# Reviewing a minibinder against a universal stress protein

A tryptophan sits on a helix of the target, a universal stress protein, in a site rich in leucines and bordered by charged residues. The binder is a 64-residue minibinder with four helices. All structures and effects on binding described here are computed, not measured.

Target sequence: MKILFVFTNLRYNEDAFNYLIDQIKKSGKTSCYIYFVPSKAIPRRLASWILYMGVLGEKLTEDLKETLRKELITRGEETLNELCNRVKLEGGVVGECKSMAGDLSNILEKLYEEITPDLVIIPREGEALFEEKEDVDVKFDYVEK

Starting binder: DLRAAFEYLIENEDGTIEYLREYSGFTEEEVKIIIAILRDLRDEGLTPEEFIRELARDLVDYFF

Co-folded model of the target and the binder:
């Protein structure tokens, strides 16, 4: 059994990851492909706040946006490594453990073609943009916290 | 200017609360958390670079 797990933010991953671990325990022979694709979108609420601050200074807005993205990437890569280590500890096989930049929909399509997963898990984001997965021909689960 | 923008937000808490609630969907409690973060960081005597870095860490902790 091959599982593709793709996350884009730091919060709300726990339920989705517990679902992954449950699949490892049920199936016994599970290869996991875990990817962090940093969200390009700043959560809508923060984007509105940053726009409000942007009335006060364009330089401030760009510096904060850039720093937020850097922090997300750094923390996301730490989370990625922790999740991949936990898969190994639970008896799963880590087929890939990688960060990718780019458009989530295009990355998912490419990974689906390369990996041919039996299950795709994408943690639900409270405010993030949703990507359509109509090209995916396997059971697809969103896990909400 | 970064400092002037943050001082404005802190000094105009009621206006900031109204904008964030009306246009952004933040709860009043979430807005107060943001204001408290800004006040704490202002009081630490940070350089502008340190201030932005620490603000970003706090925002990522609460909103990402």
């Amino acid at each position: 059994m091959k599982i593709l797990f793709v996350f884009t933010n730091l919060r709300y991953n726990e339920d989705a990851f517990n679902y992954l671990i449950d699949q490892i325990k049920k199936s016994g022979k599970t290869s996991c492909y875990i990817y962090f694709v940093p969200s390009k979108a700043i959560p809508r609420r923060l984007a509105s706040w940053i726009l409000y601050m942007g009335v006060l200074g364009e330089k401030l807005t760009e510096d904060l946006k850039e720093t937020l993205r850097k922090e997300l990437i750094t923390r996301g890569e730490e989370t990625l490594n922790e999740l991949c280590n936990r898969v190994k500890l639970e008896g799963g096989v880590v087929g890939e453990c990688k960060s990718m930049a780019g458009d989530l929909s295009n990355i998912l399509e490419k990974l689906y073609e390369e990996i041919t997963p039996d299950l795709v898990i994408i943690p639900r984001e409270g405010e993030a943009l949703f990507e359509e997965k109509e090209d995916v021909d396997v059971k697809f689960d969103y896990v909400e916290k | 200017d970064l400092r002037a923008a943050f001082e404005y937000l802190i000094e105009n808490e009621d206006g900031t609360i109204e904008y964030l609630r009306e246009y952004s969907g933040f709860t009043e409690e979430e807005v107060k958390i943001i204001i408290a973060i800004l006040r704490d960081l202002r009081d630490e005597g940070l350089t502008p670079e340190e201030f932005i870095r620490e603000l970003a860490r706090d925002l990522v902790d609460y909103f990402f």

Binder helix 1 lies against target Tyr52, Met53, Leu56 and Leu60, while helix 4 follows the target from Asp63 to Arg75. Binder Leu20, Ile34 and Leu59 meet the target's tryptophan, Trp49. Each variant is built on and compared with the template, the best design so far.

## p.Leu9Val, p.Gly25Ala, p.Ala56Leu and p.Phe63Tyr

With these four changes, the variant ranks lower than the starting template. Binder Leu9 originally rests on target Tyr52 and Met53, Ala56 on target Thr67 and Leu68, and Phe63 on target Leu46. The variant cannot be placed reliably, so lost packing, crowding and a hydroxyl beside a hydrophobic surface are only possible explanations.

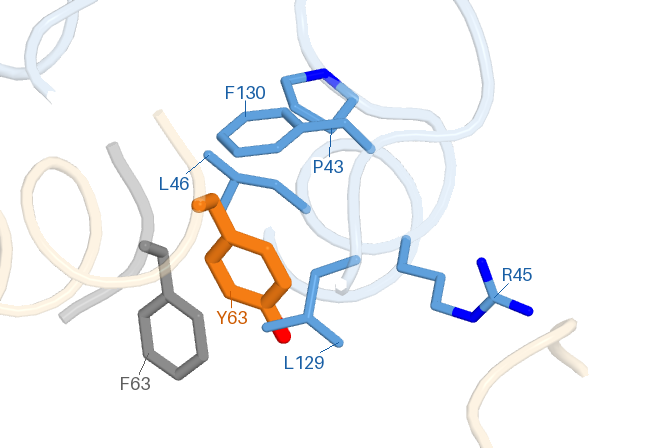
Binder p.Phe63Tyr is shown with the old side chain in gray, the new one in orange, and target residues including Pro43, Arg45 and Leu46 in blue. Only one of the repeated predictions is pictured each time, with dashes for its possible hydrogen bonds; the discussion ignores those that don't recur across predictions.

## p.Tyr23Pro, p.Phe26Tyr, p.Leu55Ala and p.Arg57Glu

Predicted affinity decreases with this set, and no dependable complex emerges. Binder Arg57 forms a salt bridge with target Glu71 in the template, so glutamate may turn attraction into repulsion. Proline could also disturb binder helix 2, and alanine offers target Leu64 less surface than leucine does.

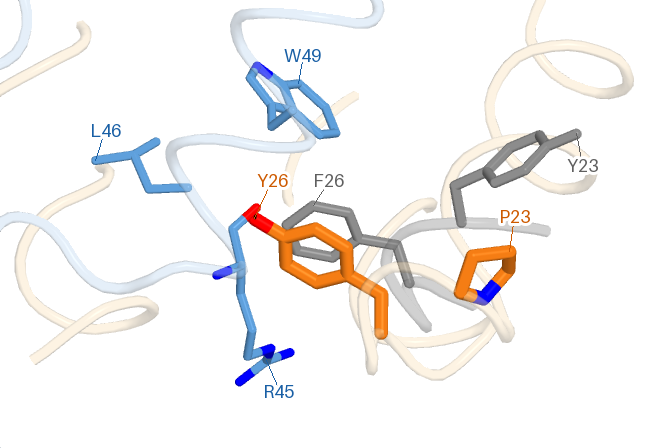
Binder p.Phe26Tyr and p.Tyr23Pro appear with target Arg45, Leu46 and Trp49.

## p.Leu2Val and p.Thr16Val

The two valines leave predicted affinity essentially unchanged, and the template stays. Binder Val2 still reaches target Leu60, suggesting that a smaller hydrophobic group suffices for that contact. Binder position 16 has no lasting partner before or after.

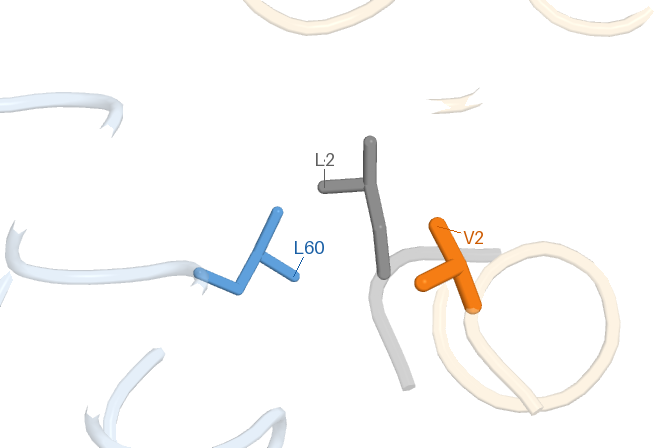
Binder p.Leu2Val is drawn beside target Leu60.

## p.Ser24Ala and p.Tyr62Asn

This pair ranks higher and becomes the template. Binder Ala24 only grazes target Arg45, Ser48 and Trp49, as serine does, and binder Asn62 keeps the backbone hydrogen bond to target Arg11. The gains lie elsewhere: binder Tyr19 and Leu38 now meet target Trp49, and binder Leu59 reaches target Leu46. Alanine may steady helix 2, but neither change is tested alone.

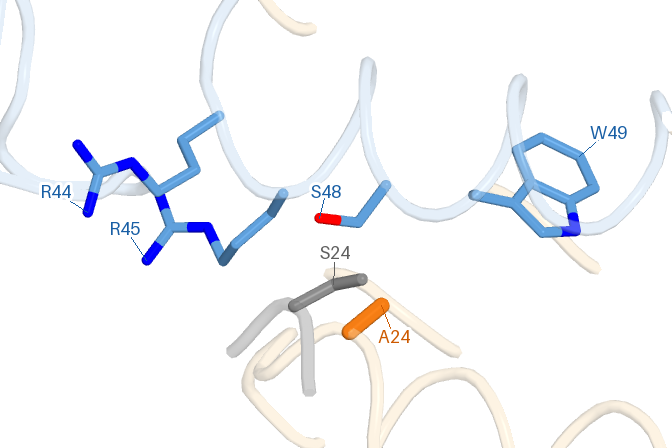
Binder p.Ser24Ala is shown with target Arg44, Arg45, Ser48 and Trp49.

## p.Leu2Tyr, p.Thr16Asn, p.Ala56Val and p.Phe64Val

Predicted affinity increases, and all four changes carry forward. Binder Tyr2 keeps the contact with target Leu60 and adds hydrogen bonds to target Lys59 and Asp63, which a leucine side chain cannot make. Binder Val56 extends the packing against target Thr67 and Leu68 to Glu71.

Binder Val64 stays in touch with target Arg11 and Pro43 but gives up phenylalanine's contacts with target Leu10, Ile42, Leu46, Leu68 and Leu72. The other gains may simply outweigh this loss.

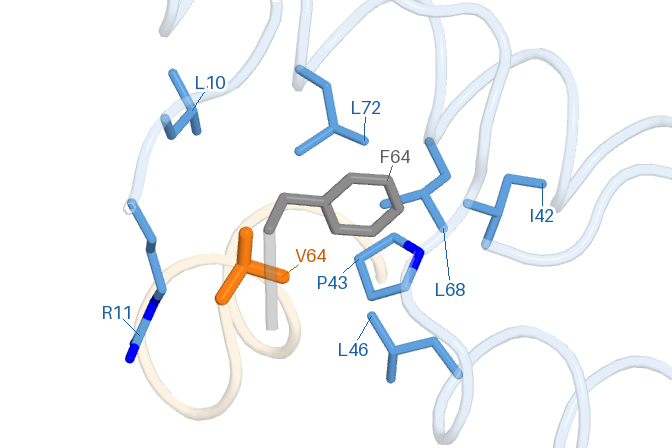
Binder p.Phe64Val appears among target Leu10, Arg11, Ile42, Pro43, Leu46, Leu68 and Leu72.

## p.Asn12Phe, p.Ala24Asp, p.Leu38Met and p.Leu59Ile

The combination ranks lower and is dropped. Binder Asp24 gains a hydrogen bond to target Ser48, but binder Met38 loses steady contact with target Trp49. Binder Ile59 keeps that tryptophan while losing target Leu46. Leucine's shape may matter here as well as its hydrophobicity.

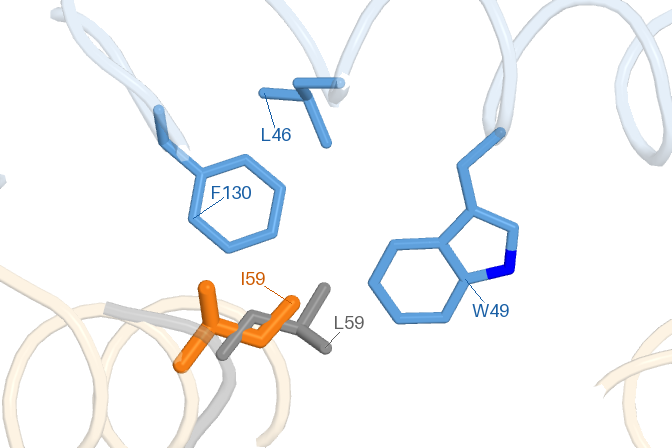
Binder p.Leu59Ile is drawn with target Leu46, Trp49 and Phe130.

## p.Tyr2Asp and p.Thr27Ser

Predicted affinity is lower with these two changes. Binder Asp2 forms a salt bridge with target Lys59, but loses the packing against target Leu60 and brings its negative charge close to target Asp63. That trade is the likelier cause, since binder position 27 has no persistent target contact in either form.

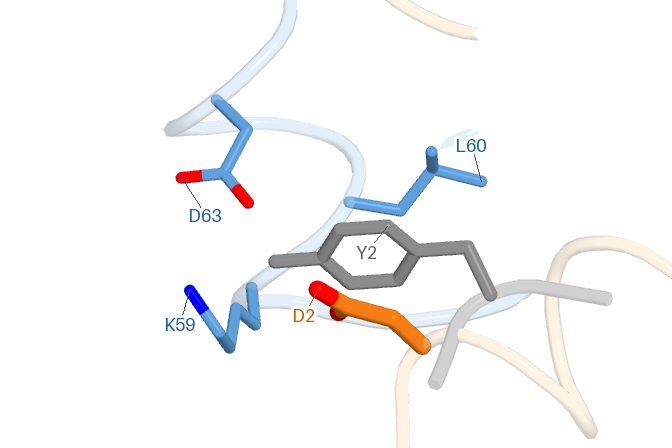
Binder p.Tyr2Asp is shown beside target Lys59, Leu60 and Asp63.

## p.Ala5Gly, p.Ile34Val, p.Leu38Arg and p.Arg57His

This variant ranks far lower, and its binding geometry is uncertain. Binder Ile34 and Leu38 both touch target Trp49 in the template, so shortening one and charging the other plausibly spoils the ring's surroundings. Glycine also removes a methyl group facing target Leu56, and histidine may fall short of target Glu71.

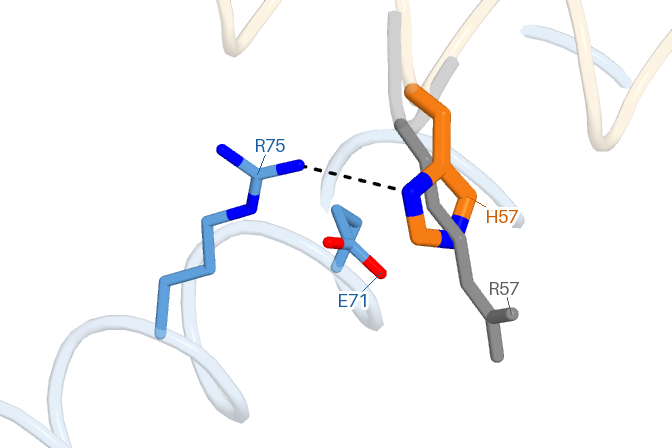
Binder p.Arg57His appears with target Glu71 and Arg75.

## p.Ile52Phe and p.Val60Pro

Predicted affinity decreases sharply with these helix 4 changes. In the template, binder Ile52 fits against target Asp63, Leu64 and Thr67, and binder Val60 against target Glu71, Leu72 and Arg75. No trustworthy model of the new complex results, but the ring may be too bulky, and proline lacks the amide hydrogen that a helix uses.

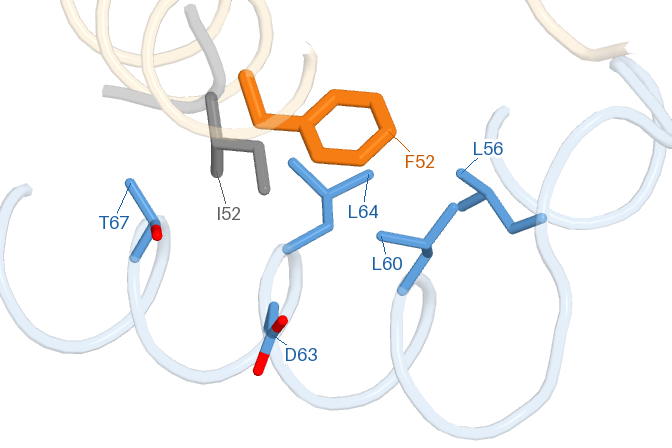
Binder p.Ile52Phe is drawn with target Leu56, Leu60, Asp63, Leu64 and Thr67.

## p.Gly25Leu, p.Leu38Arg, p.Val56Ile and p.Arg57Leu

Together these changes rank far lower, with no reliable placement. Arginine again replaces binder Leu38 beside target Trp49, making it a recurring suspect, though never an isolated one. Replacing binder Gly25 may also strain the loop whose backbone bonds to target Arg45, while the other two changes alter side chains facing target Glu71.

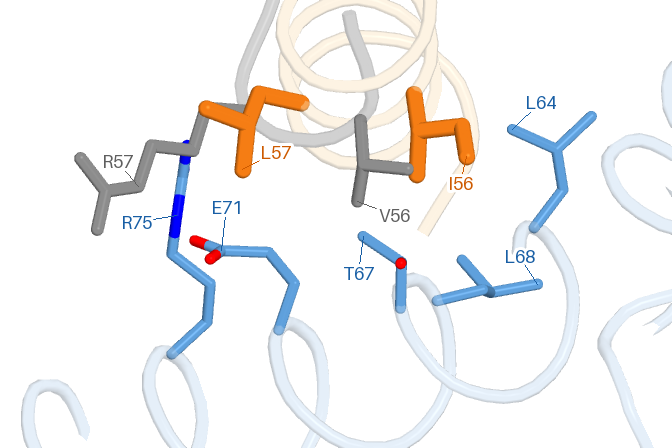
Binder p.Val56Ile and p.Arg57Leu are shown with target Leu64, Thr67, Leu68, Glu71 and Arg75.

## p.Tyr19Phe, p.Ala24Ile, p.Leu55Asp and p.Leu59Met

Predicted affinity is much lower for this set, and the new contacts cannot be read. Phenylalanine lacks the hydroxyl through which binder Tyr19 bonds to the backbone of target Ser48. Binder Asp55 would put a charge near target Leu64, and methionine may fit target Leu46 and Trp49 less snugly than leucine.

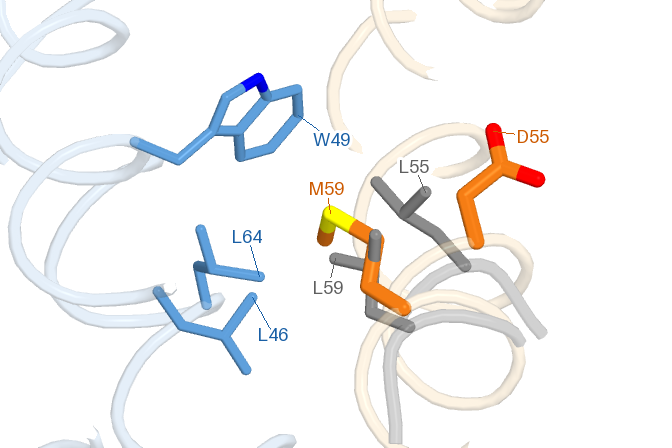
Binder p.Leu59Met and p.Leu55Asp appear with target Leu46, Trp49 and Leu64.

## p.Leu9Met, p.Phe26Ala, p.Val60Ile and p.Asp61Asn

The variant carrying these four ranks far lower. Binder Met9 adds target Tyr52 to its contacts, and binder Ile60 adds target Leu68. However, binder Ala26 meets target Trp49 instead of Arg45, and binder Asn61 reduces the salt bridge with target Arg75 to a hydrogen bond. Binder Gly25 and Leu38 also lose target Arg45 and Trp49, respectively. The added packing apparently cannot repay these losses.

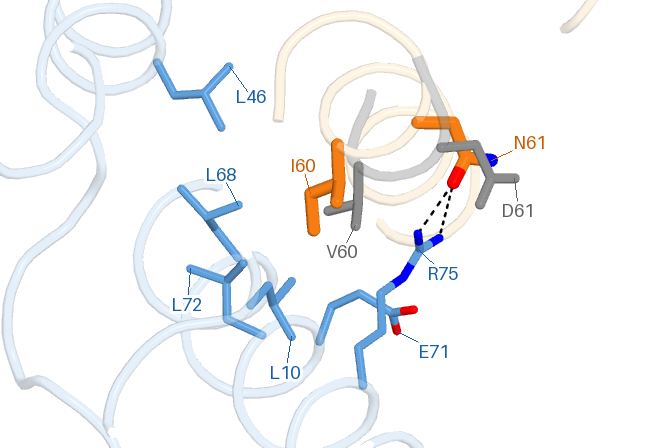
Binder p.Val60Ile and p.Asp61Asn are drawn with target residues including Leu68, Glu71, Leu72 and Arg75.

## p.Arg3Ala and p.Arg53Glu

Without these two arginines the design ranks about the same, so the template is retained. Binder position 3 makes no sustained contact, and binder position 53 only brushes target Thr67 with either charge. Their marginal role at the interface probably explains the tolerance.

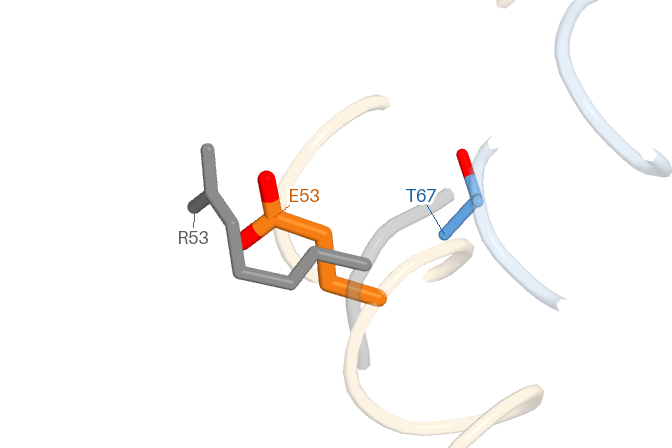
Binder p.Arg53Glu is shown beside target Thr67.

## p.Ala5Val, p.Phe6Leu, p.Gly15Glu and p.Glu22Asn

Predicted affinity is higher, making this variant the template. Binder Val5 spans target Leu56 and Leu60, while binder Leu6 gives up the latter contact. Binder Glu15 gains a hydrogen bond to target Tyr52, and binder Asn22 has no steady partner.

Elsewhere, binder Asn16 now hydrogen-bonds to target Trp49 and binder Tyr19 packs against it, although binder Arg57 loses its hold on target Glu71 and Arg75. Better coverage of the target's aromatic residues may explain the gain, but no single change can claim it.

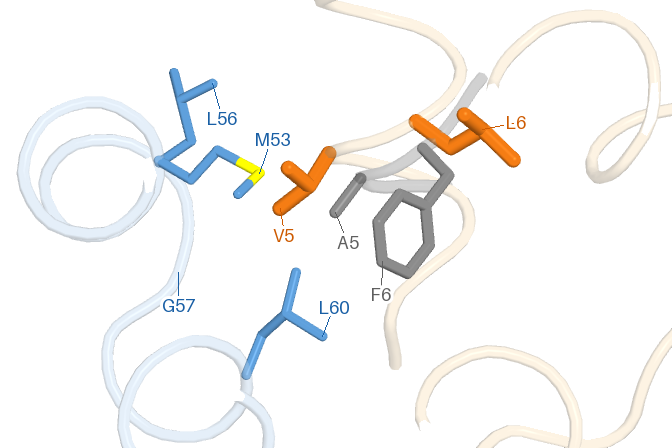
Binder p.Ala5Val and p.Phe6Leu appear with target Met53, Leu56, Gly57 and Leu60.

## p.Tyr19Val, p.Ala24Gln, p.Phe51Tyr and p.Asp61Tyr

These changes rank far below the new template and give no convincing complex. Binder Tyr19 hydrogen-bonds to target Ser48 and lies against target Trp49 and Tyr52, a role valine is unlikely to fill. The new tyrosines remove the charge that pairs with target Arg75 and add a hydroxyl near target Leu60.

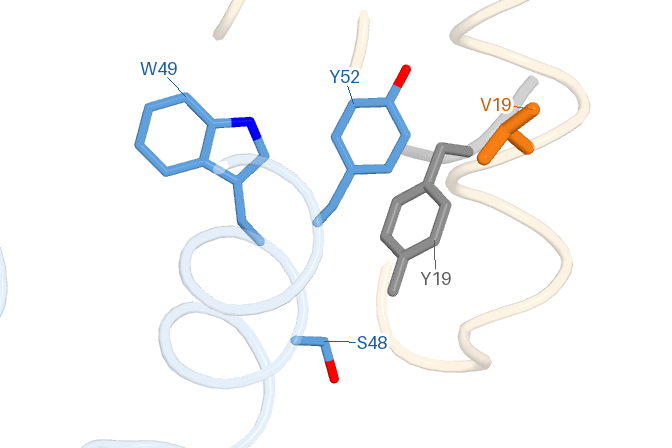
Binder p.Tyr19Val is drawn with target Ser48, Trp49 and Tyr52.

## p.Tyr8Leu and p.Val64Ser

Predicted affinity decreases steeply with this pair. Binder Leu8 loses tyrosine's contact with target Leu56. Binder Val64, by now resting on target Leu10 and Leu72, becomes a serine that merely skims target Arg11. Hydrogen bonds from binder Glu15 to target Tyr52 and binder Tyr19 to target Ser48 also disappear, suggesting that lost packing at the ends loosens the middle.

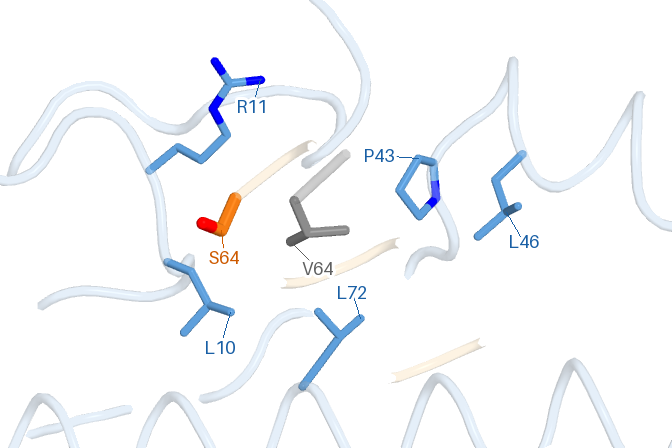
Binder p.Val64Ser is shown among target Leu10, Arg11, Pro43, Leu46 and Leu72.

## p.Tyr2Asn and p.Arg57Lys

This variant ranks lower. Binder Asn2 hydrogen-bonds to target Asp63 and the backbone of target Leu60, whereas the template's tyrosine now only packs against that leucine. Binder Lys57 gains a backbone hydrogen bond to target Arg75. Binder Leu55 loses target Leu64, but the contacts do not clearly explain the result.

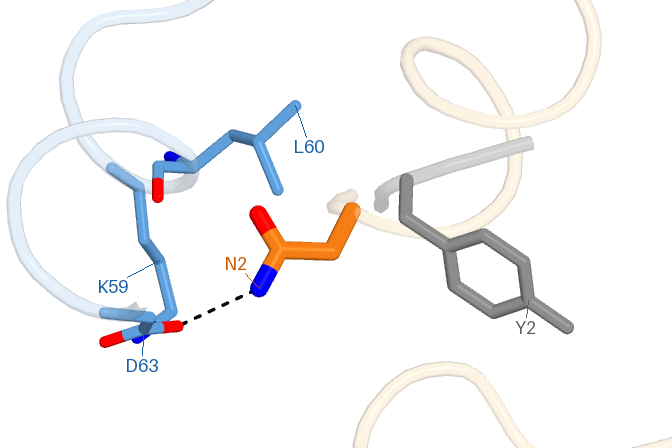
Binder p.Tyr2Asn appears beside target Lys59, Leu60 and Asp63.

## p.Glu15Asp, p.Phe26Trp, p.Glu30Asp and p.Leu59Asn

Predicted affinity is far lower with these four, and the bound arrangement is unresolved. The shorter acids may not reach target Tyr52 and Arg45, the partners of binder Glu15 and Glu30. Tryptophan could crowd target Arg45 and Leu46, while binder Asn59 would offer a polar amide to hydrophobic target Leu46 and Trp49.

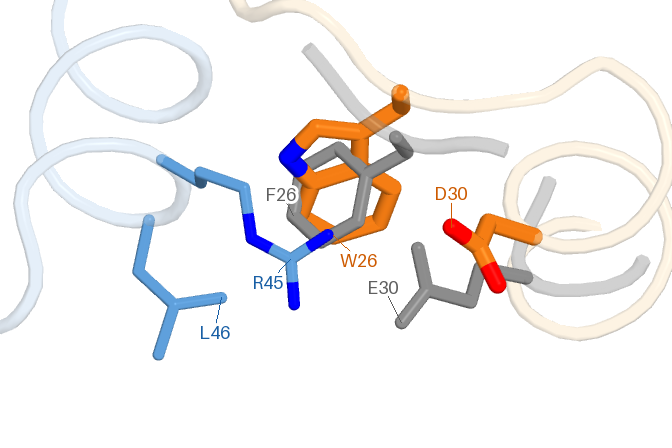
Binder p.Phe26Trp and p.Glu30Asp are laid onto the template's pose beside target Arg45 and Leu46.

## The resulting design and what the target favors

The best design is the template formed by p.Ala5Val, p.Phe6Leu, p.Gly15Glu and p.Glu22Asn. It inherits p.Ser24Ala, p.Tyr62Asn, p.Leu2Tyr, p.Thr16Asn, p.Ala56Val and p.Phe64Val. It ranks far higher than the start, and its interface is predicted with confidence.

Final binder: DYRAVLEYLIENEDENIEYLRNYAGFTEEEVKIIIAILRDLRDEGLTPEEFIRELVRDLVDNFV

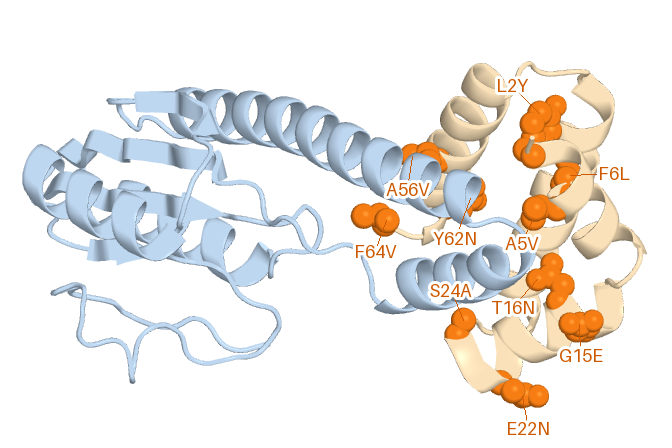
The whole final complex shows the target in pale blue and the binder in pale orange, with side chains that differ from the start as orange spheres.

The predictions favor a hydrophobic enclosure for target Trp49, built from binder Tyr19, Leu20, Ile34, Leu38 and Leu59. Around it, binder Glu15, Asn16 and Tyr19 supply hydrogen bonds to target Tyr52, Trp49 and Ser48, respectively.

They also favor nonpolar cover for the target's leucines. Binder Tyr2, Val5, Tyr8 and Leu9 cover target Leu56 and Leu60, while binder Phe51, Ile52, Leu55, Val56, Val60 and Val64 follow the strip from target Leu60 to Leu72. Acids suit the flanking arginines: binder Asp61 pairs with target Arg75, and binder Glu30 with target Arg45, against which binder Phe26 also rests.

Because every variant combines changes, preferences at single positions remain inferences. The predictions disfavor sets that put charged or polar groups at binder positions 38, 55, 59 or 64, introduce proline into a helix, shrink the aromatics at binder positions 8, 19 or 26, or place an acid beside target Asp63. They favor added hydrogen bonds mainly when the hydrophobic core of the interface and both flanking salt bridges survive.